# Refining a nanobody against MraZ, one candidate at a time

The target is MraZ, a bacterial transcriptional regulator, here from Candidatus Woykebacteria. The sequence shown may cover only one domain.

Target sequence: MFLGEHPTTLDDKRRLYLPKKIRDFLKNSELVFSRGFESCIFVWLREDWERANQKNLDNPITDLGARNIRRYLFSGAEILLADKLGRCLVPDHLTKYAHLKSEIVLIGAGDHFEIWDKELWNQYFDILEAQ

Starting nanobody: QVQLQESGGGSVQAGGSLKLSCAASGRTFSIYNVGWFRQAPGQDREFVATITPLGSTVYADSVKGRFTISRDNAKNTGYLQMNSLKPEDTAVYYCAAFRFLRASGFKLRSYWGQGTQVTVSS

Co-folded model of the target and the binder:
């Protein structure tokens, strides 16, 4: 289970350093990177992503609007591995989608974690409070 | 509750331009992604473009370079500027506002407009 906020960095070759707590949990598993709901990147263990989507595959999607939105979100998904130094090469289109600069925060969301630009994470929190 | 109303549709010659608007009710618009989807007769509704609350955009390959999505959160309005229109762009265009609820992990909340017709004649 992914919890908390974990500062890290993205280098000039789009390599994201995974903090030790995250690396220890991942144990060289395949990761699914996809567009997040807001200018961020979702990261799942492949097995968890497949298990979550198995429920949807076993039942017809009854809301055509939801199916179309989901198709958009997952059309850019990629399967990646961390290297032996605990770094992931983040796809260019996802770094642009999330507006990633060098200062990154990883956000635990229970069954997945999220890659956020540090400044945008703070802005997102402000948007939610303006509710 | 978010209520959406599209406007700006109509008929235009190939090569022309139209700008669609999606007016939203309420102050909650700013936390939603805005999307445009379209449906031609006898076809499934397809993705056109999206913009996040923080301004990230994604376009379908078929419209890249011709369409521009934007939003004005102060006016609770999303826009789709459509340039270099082709007969293949003829469809009903739907605005959507959507977000995923983090507490539910993956539960989608979405609202849809009733659609506006765009017709492009050759």
């Amino acid at each position: 289970m992914f919890l908390g906020e974990h500062p890290t960095t993205l280098d000039d070759k789009r390599r994201l350093y995974l903090p030790k707590k995250i690396r220890d949990f991942l144990k060289n598993s395949e990761l699914v990177f996809s567009r997040g709901f807001e200018s961020c990147i979702f990261v799942w263990l492949r097995e968890d992503w497949e298990r979550a989507n198995q429920k949807n595959l076993d039942n017809p999607i009854t809301d055509l609007g939801a199916r179309n939105i989901r198709r958009y979100l997952f059309s850019g998904a990629e399967i990646l591995l961390a290297d032996k130094l605990g770094r992931c090469l983040v796809p260019d289109h996802l770094t642009k989608y999330a507006h990633l600069k060098s200062e990154i925060v990883l956000i635990g969301a229970g069954d997945h974690f999220e890659i956020w630009d540090k400044e945008l994470w703070n802005q997102y929190f402000d948007i939610l409070e303006a509710q | 509750q978010v209520q959406l109303q599209e406007s700006g549709g109509g008929s235009v010659q190939a090569g022309g331009s139209l700008k669609l608007s999606c007016a939203a009710s309420g102050r909650t618009f700013s936390i939603y992604n805005v999307g445009w989807f379209r449906q031609a007769p006898g076809q499934d509704r397809e993705f056109v473009a999206t913009i996040t609350p923080l301004g990230s955009t994604v376009y379908a390959d078929s419209v890249k370079g011709r369409f521009t999505i934007s939003r004005d959160n102060a006016k609770n309005t999303g826009y789709l500027q459509m340039n270099s229109l082709k007969p293949e762009d003829t469809a009903v265009y739907y605005c959507a506002a959507f977000r995923f609820l983090r507490a539910s992990g993956f539960k989608l909340r979405s609202y849809w407009g009733q659609g506006t017709q765009v017709t492009v004649s050759s």

The site spans helices, strands and loops. It offers a hydrophobic patch around target Phe37 and Ile69, polar groups at Glu38, Ser39 and Glu114, and a helix carrying Leu120, Tyr124 and Ile127. Numbering is sequential along each chain, rather than following an antibody scheme.

All structures and binding outcomes here are computed predictions, not measurements. Each candidate makes one or more replacements in the nanobody and is compared with the parent sequence, the best design so far.

## Ser30 to Arg

Ser30, in CDR1, only grazes target Ile127. With Arg here, predicted binding is essentially unchanged, and the parent sequence stays. The longer side chain merely brushes target Ile127 and Ala130, apparently finding no partner for its charge.

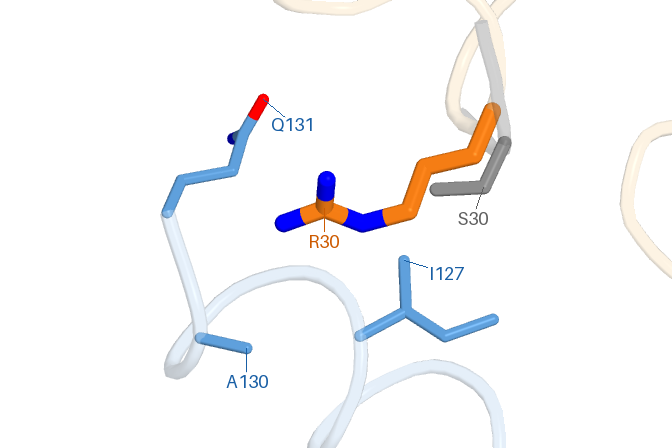
Ser30 to Arg near target Ile127, Ala130 and Gln131, with the old side chain gray, the new one orange and target residues blue. The close-ups each come from a single predicted structure, whose polar contacts are dashed; the discussion ignores those that don't recur across predictions.

## Ile31 to Leu and Ser56 to Ala

Ile31 in CDR1 rests against target Gln131, while Ser56 in CDR2 hydrogen-bonds to target Ser39, His99 and the Tyr97 backbone. The candidate is less likely to bind, by the model, and is dropped. It has no reliable pose. Alanine lacks serine's hydroxyl, a plausible cost, but either replacement could be responsible.

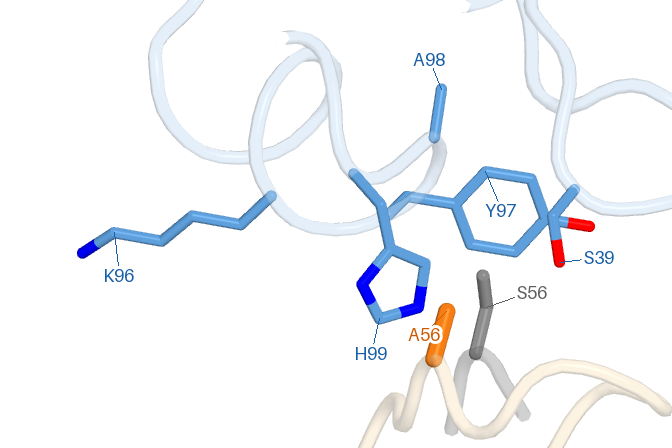
Ser56 to Ala beside target Ser39, Tyr97 and His99.

## Thr28 to Ile

Thr28 in CDR1 makes only glancing contact with target Gln131. The Ile candidate is predicted to bind more weakly and is set aside. The model cannot place it confidently, which so slight an original contact does not explain.

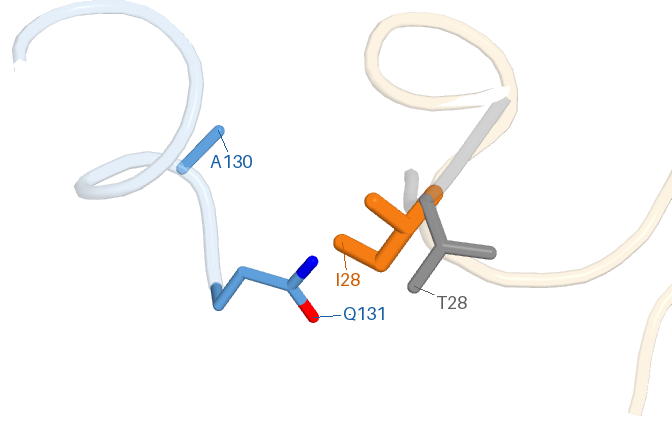
Thr28 to Ile near target Ala130 and Gln131.

## Leu54 to Trp, Val58 to Phe and Leu108 to Trp

In CDR2, Leu54 packs against target Ser39, Leu120, Tyr124 and Ile127, and Val58 against target Arg35, Tyr72 and Tyr97. Leu108 in CDR3 meets target Ala66 and Ile69. Predicted binding is far weaker, so the parent sequence stands. No dependable pose emerges; enlarging three packed side chains together may overcrowd the interface.

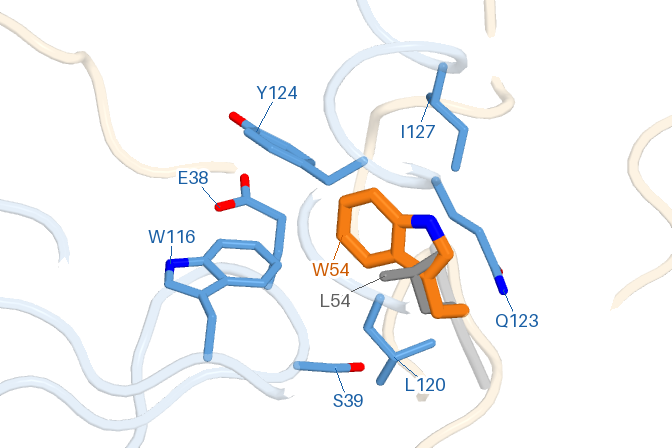
Leu54 to Trp, laid onto the earlier design's pose, near target Ser39, Leu120, Tyr124 and Ile127.

## Leu54 to Phe and Phe100 to Tyr

Leu54 lies between target Ser39 and the Leu120 helix, while Phe100 in CDR3 touches target Phe37, Ile69 and Leu73. This candidate is predicted to bind more tightly and becomes the parent sequence.

Phe54 packs against target Ser39, Leu120, Gln123 and Tyr124, and its backbone hydrogen-bonds to target His99. Tyr100 meets target Phe37, Phe42 and His112, with a backbone hydrogen bond to target Glu38. Binder Asn33 also bonds to Glu38, although binder Ile31 loses target Gln131. The rings probably seat the loops better, but their contributions cannot be separated.

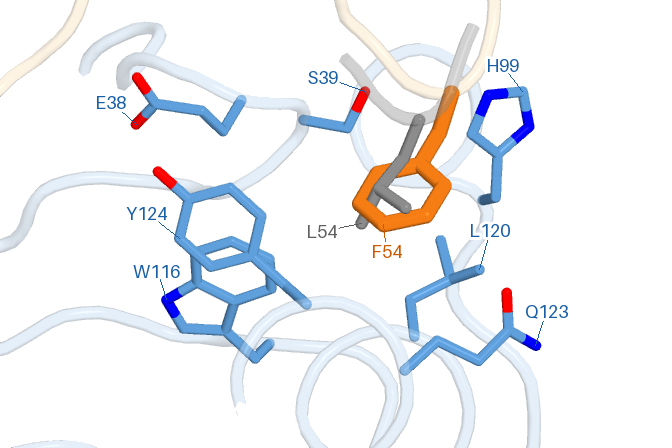
Leu54 to Phe among target Ser39, His99, Leu120, Gln123 and Tyr124.

## Phe98 to Leu, Phe106 to Arg and Leu108 to Thr

In CDR3, Phe98 and Leu108 both cover target Phe37 and Ile69, while Phe106 now has no stable contact. By the model, the candidate is much less likely to bind, and it is discarded. Its pose is uncertain. Smaller or more polar side chains may cover this hydrophobic patch poorly.

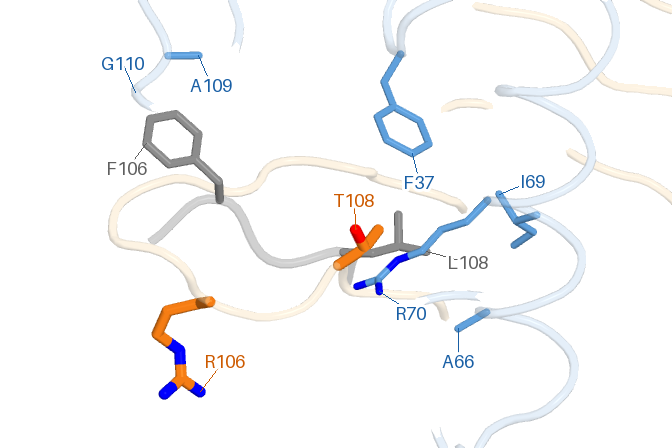
Leu108 to Thr and Phe106 to Arg, laid onto the earlier design's pose, near target Phe37, Ala66 and Ile69.

## Arg99 to Val

Arg99 in CDR3 hydrogen-bonds to target Tyr124. The model predicts tighter binding with Val, which is carried forward. Val99 itself hardly reaches target Glu38 and Tyr124. However, binder Asn33 now packs against target Glu38, binder Phe54 reaches target Ile127, and binder Arg102 bonds to the target's Phe37 backbone. The benefit may therefore be indirect.

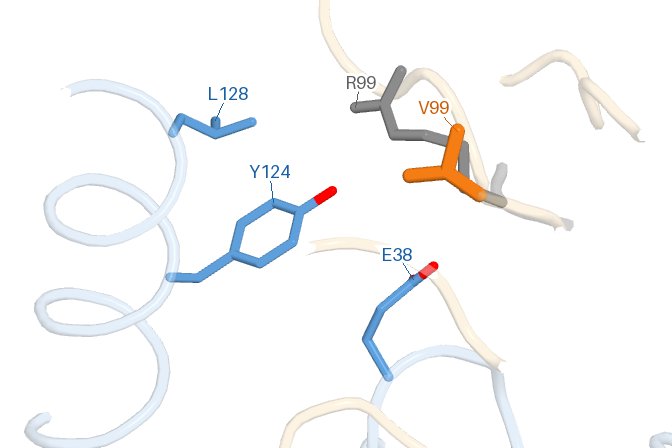
Arg99 to Val near target Glu38, Tyr124 and Leu128.

## Arg27 to Met and Arg102 to Gly

Arg27 in CDR1 skims target Ala130 and Gln131. Arg102 in CDR3 forms salt bridges with target Glu38 and Glu114 and leans on target Trp116 and Trp121. The pair is predicted to bind far more weakly and is not kept. Met27 makes no lasting contact, and Gly102 only brushes target Ala109 and Glu114. The lost salt bridges are the likeliest cause, though neither replacement is tested alone.

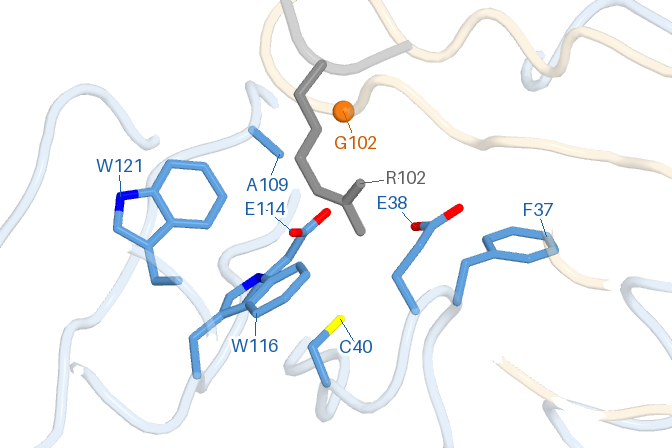
Arg102 to Gly near target Glu38, Glu114, Trp116 and Trp121.

## Phe54 to Leu and Ser56 to Asp

Phe54 spans target Ser39 and the Leu120 helix, and Ser56 bonds to target Ser39, His99 and the Tyr97 backbone. Binding is much less likely, by the model, so both parent residues remain. The pose shifts: Leu54 keeps only target Leu120 and Tyr124, Asp56 retains Ser39 and His99 but loses Tyr97, and binder Asn33 loses its bonds to target Glu38. Changes in CDR2 seem able to unsettle CDR1 too.

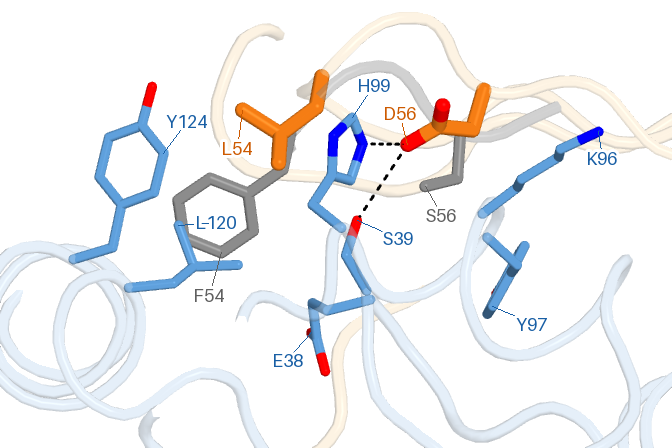
Phe54 to Leu and Ser56 to Asp near target Ser39, Tyr97, His99, Leu120 and Tyr124.

## Phe54 to Met and Ser110 to Arg

Phe54 rests on the target's Leu120 helix, and Ser110 in CDR3 hydrogen-bonds to target Asp63. The prediction is for much weaker binding, and the candidate is dropped. Without a trustworthy pose, there is no evidence that Arg110 pairs with Asp63. Flexible methionine may also be a poor substitute for a flat ring.

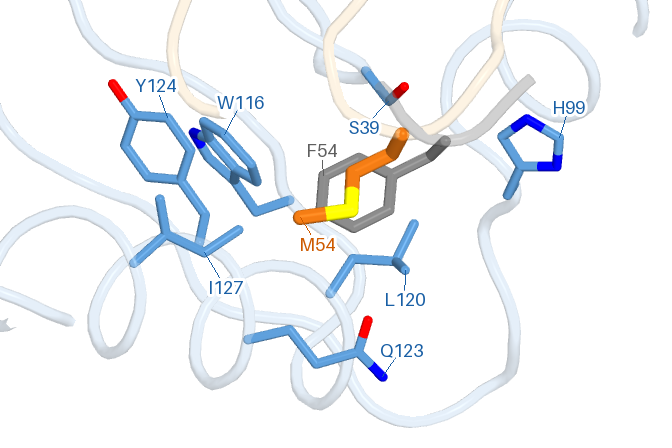
Phe54 to Met near target Ser39, Leu120, Gln123 and Tyr124.

## Thr50 to Arg and Arg102 to Gly

Thr50 in CDR2 has no persistent contact in the parent sequence, whereas Arg102 bridges target Glu38 and Glu114. This candidate is far less likely to bind, by the model, and is abandoned. No convincing pose forms. Removing Arg102 is again suspect, though a bulky Arg50 could add its own penalty.

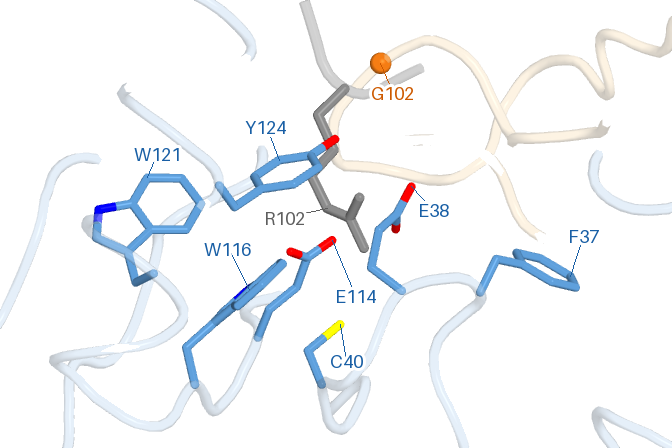
Arg102 to Gly beside target Phe37, Glu38, Glu114 and Trp116.

## Phe54 to Tyr

This replacement adds a hydroxyl to the ring touching target Ser39, Leu120, Gln123, Tyr124 and Ile127. Predicted binding weakens sharply, so Phe54 stays. Tyr54 keeps Ser39, Leu120 and the backbone bond to target His99, and reaches target Glu38, but loses Gln123, Tyr124 and Ile127. The hydroxyl probably fits poorly against the helix and displaces the ring.

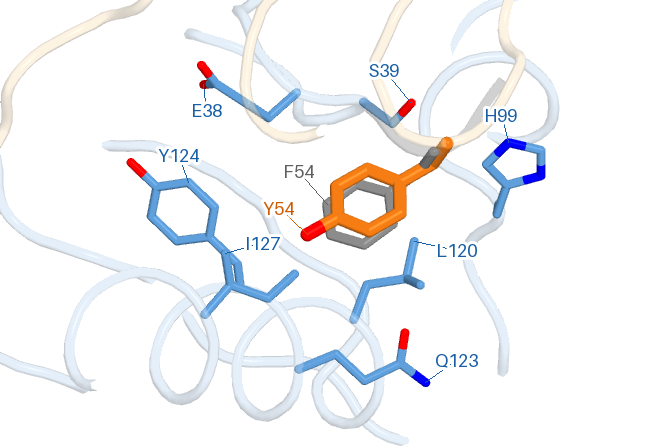
Phe54 to Tyr among target Glu38, Ser39, Leu120 and Tyr124.

## Ile31 to Leu

Ile31 now packs against target Ile127, Leu128 and Gln131. With Leu, the nanobody is predicted to bind far more weakly, and Ile is retained. Leu31 loses Leu128, and binder Asn33 trades its contacts with target Glu38 for a bond to the target's Phe37 backbone. Since these side chains are isomers, branching geometry likely matters here.

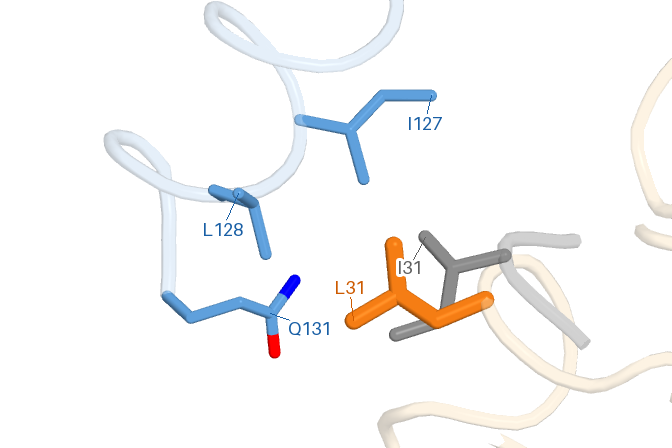
Ile31 to Leu beside target Ile127, Leu128 and Gln131.

## Ile31 to Leu and Val58 to Ile

Ile31 sits against target Ile127, Leu128 and Gln131, and Val58 against target Arg35 and Tyr97. The model rates binding much less likely, leaving the parent sequence in place. The pose is unresolved. Leu31 alone already carries a large predicted cost, so little can be learned about Ile58.

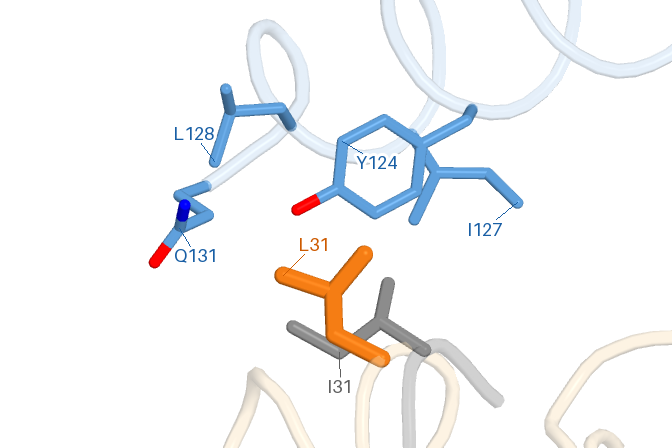
Ile31 to Leu near target Tyr124, Ile127, Leu128 and Gln131.

## Gly55 to His, Val99 to Arg and Ser110 to Phe

Gly55 in CDR2 has no consistent contact, Val99 grazes target Glu38 and Tyr124, and Ser110 bonds to target Asp63. The candidate is more likely to bind, by the model, and becomes the parent sequence.

Phe110 packs against target Gly65, Ala66 and Ile69, while His55 and the restored Arg99 touch the target only lightly. Binder Ile31 gains packing and a backbone bond with target Tyr124, though a few contacts elsewhere disappear. Extra hydrophobic coverage by Phe110 is a plausible explanation, but no candidate isolates it.

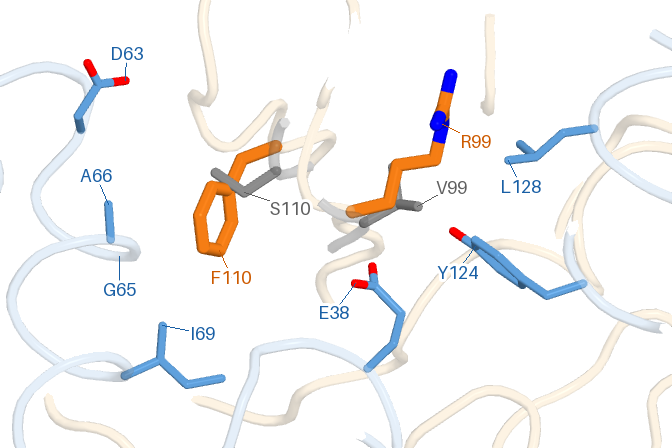
Ser110 to Phe and Val99 to Arg, with target Glu38, Gly65, Ala66, Ile69 and Tyr124.

## Asn33 to Gly and Tyr100 to Lys

Asn33 in CDR1 hydrogen-bonds to target Glu38 and the Phe37 backbone, while Tyr100 packs against target Phe37 and Phe42. Far weaker binding is predicted, and neither replacement is kept. The model finds no secure pose, perhaps because an amide's hydrogen bonds and a ring's packing vanish together.

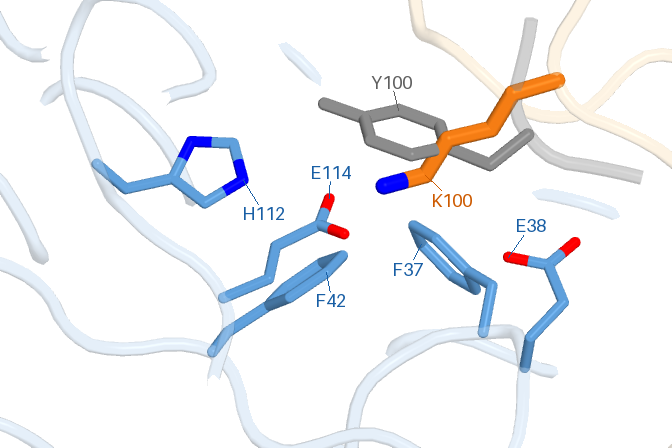
Tyr100 to Lys, laid onto the earlier design's pose, near target Phe37, Glu38 and Phe42.

## Ile31 to Phe, Phe54 to Thr and Ser56 to Gln

Ile31 and Phe54 both contact the target helix bearing Tyr124, and Ser56 bonds to target Ser39, Tyr97 and His99. The candidate is predicted to bind much more weakly and is discarded. With no reliable pose, the cause is unclear, but Thr54 offers less packing surface and Gln56 may be too long for serine's hydrogen bonds.

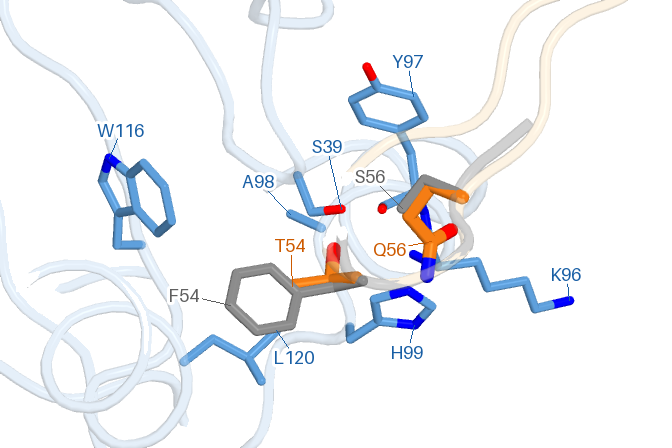
Phe54 to Thr and Ser56 to Gln, laid onto the earlier design's pose, near target Ser39, Tyr97, His99 and Leu120.

## Ile31 to Phe, His55 to Pro and Leu108 to Met

Ile31 touches target Tyr124, Ile127, Leu128 and Gln131, His55 brushes target His99, and Leu108 covers target Phe37 and Ala66. By the model, this combination is far less likely to bind, so the parent sequence holds. Met108 keeps both contacts, and Pro55 takes over from binder Phe54 in backbone bonding to target His99. Phe31 loses Tyr124 and Leu128, and binder Asn33 loses target Glu38. This resembles the Leu31 result and points tentatively to position 31.

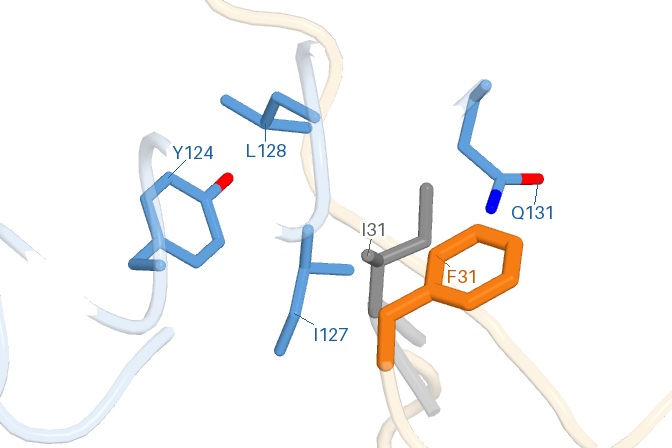
Ile31 to Phe beside target Tyr124, Ile127, Leu128 and Gln131.

## The resulting design

The best design carries Leu54 to Phe, Gly55 to His, Phe100 to Tyr and Ser110 to Phe, with position 99 back at Arg. It is predicted to bind far more tightly than the start, with a confidently modelled interface.

Final nanobody: QVQLQESGGGSVQAGGSLKLSCAASGRTFSIYNVGWFRQAPGQDREFVATITPFHSTVYADSVKGRFTISRDNAKNTGYLQMNSLKPEDTAVYYCAAFRYLRASGFKLRFYWGQGTQVTVSS

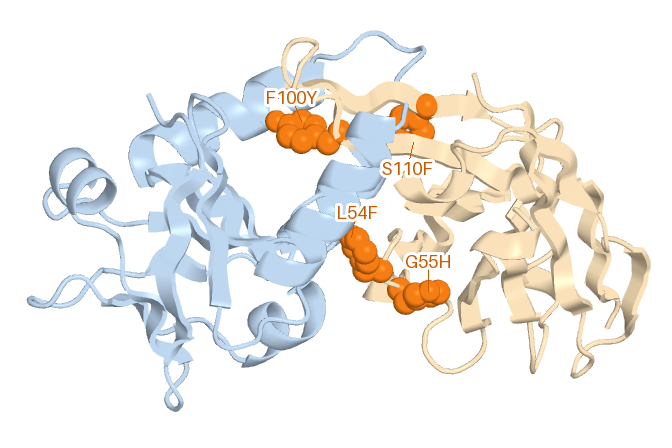
The final complex, with the target pale blue, the binder pale orange and side chains that differ from the start as orange spheres.

## What this target wants from a binder

The predictions favor closely fitted hydrophobic side chains against the target helix from Leu120 to Leu128: binder Ile31 and Phe54. Single replacements give the clearest evidence here, as both Leu31 and Tyr54 carry large predicted costs.

Around target Phe37, Phe42, Ala66 and Ile69, they favor aromatic or nonpolar coverage from binder Phe98, Tyr100, Leu108 and Phe110. The polar groups appear to need specific partners: a positive binder Arg102 for target Glu38 and Glu114, the amide of binder Asn33 for target Glu38, and a small binder Ser56 for target Ser39, Tyr97 and His99. These preferences rest on contacts and combined replacements, so they are less certain.

The predictions argue against removing those polar partners, enlarging several packed residues at once, or assuming that a chemically conservative replacement is harmless. Binder position 30 tolerates Arg, and the preference at binder position 99 may depend on the surrounding sequence.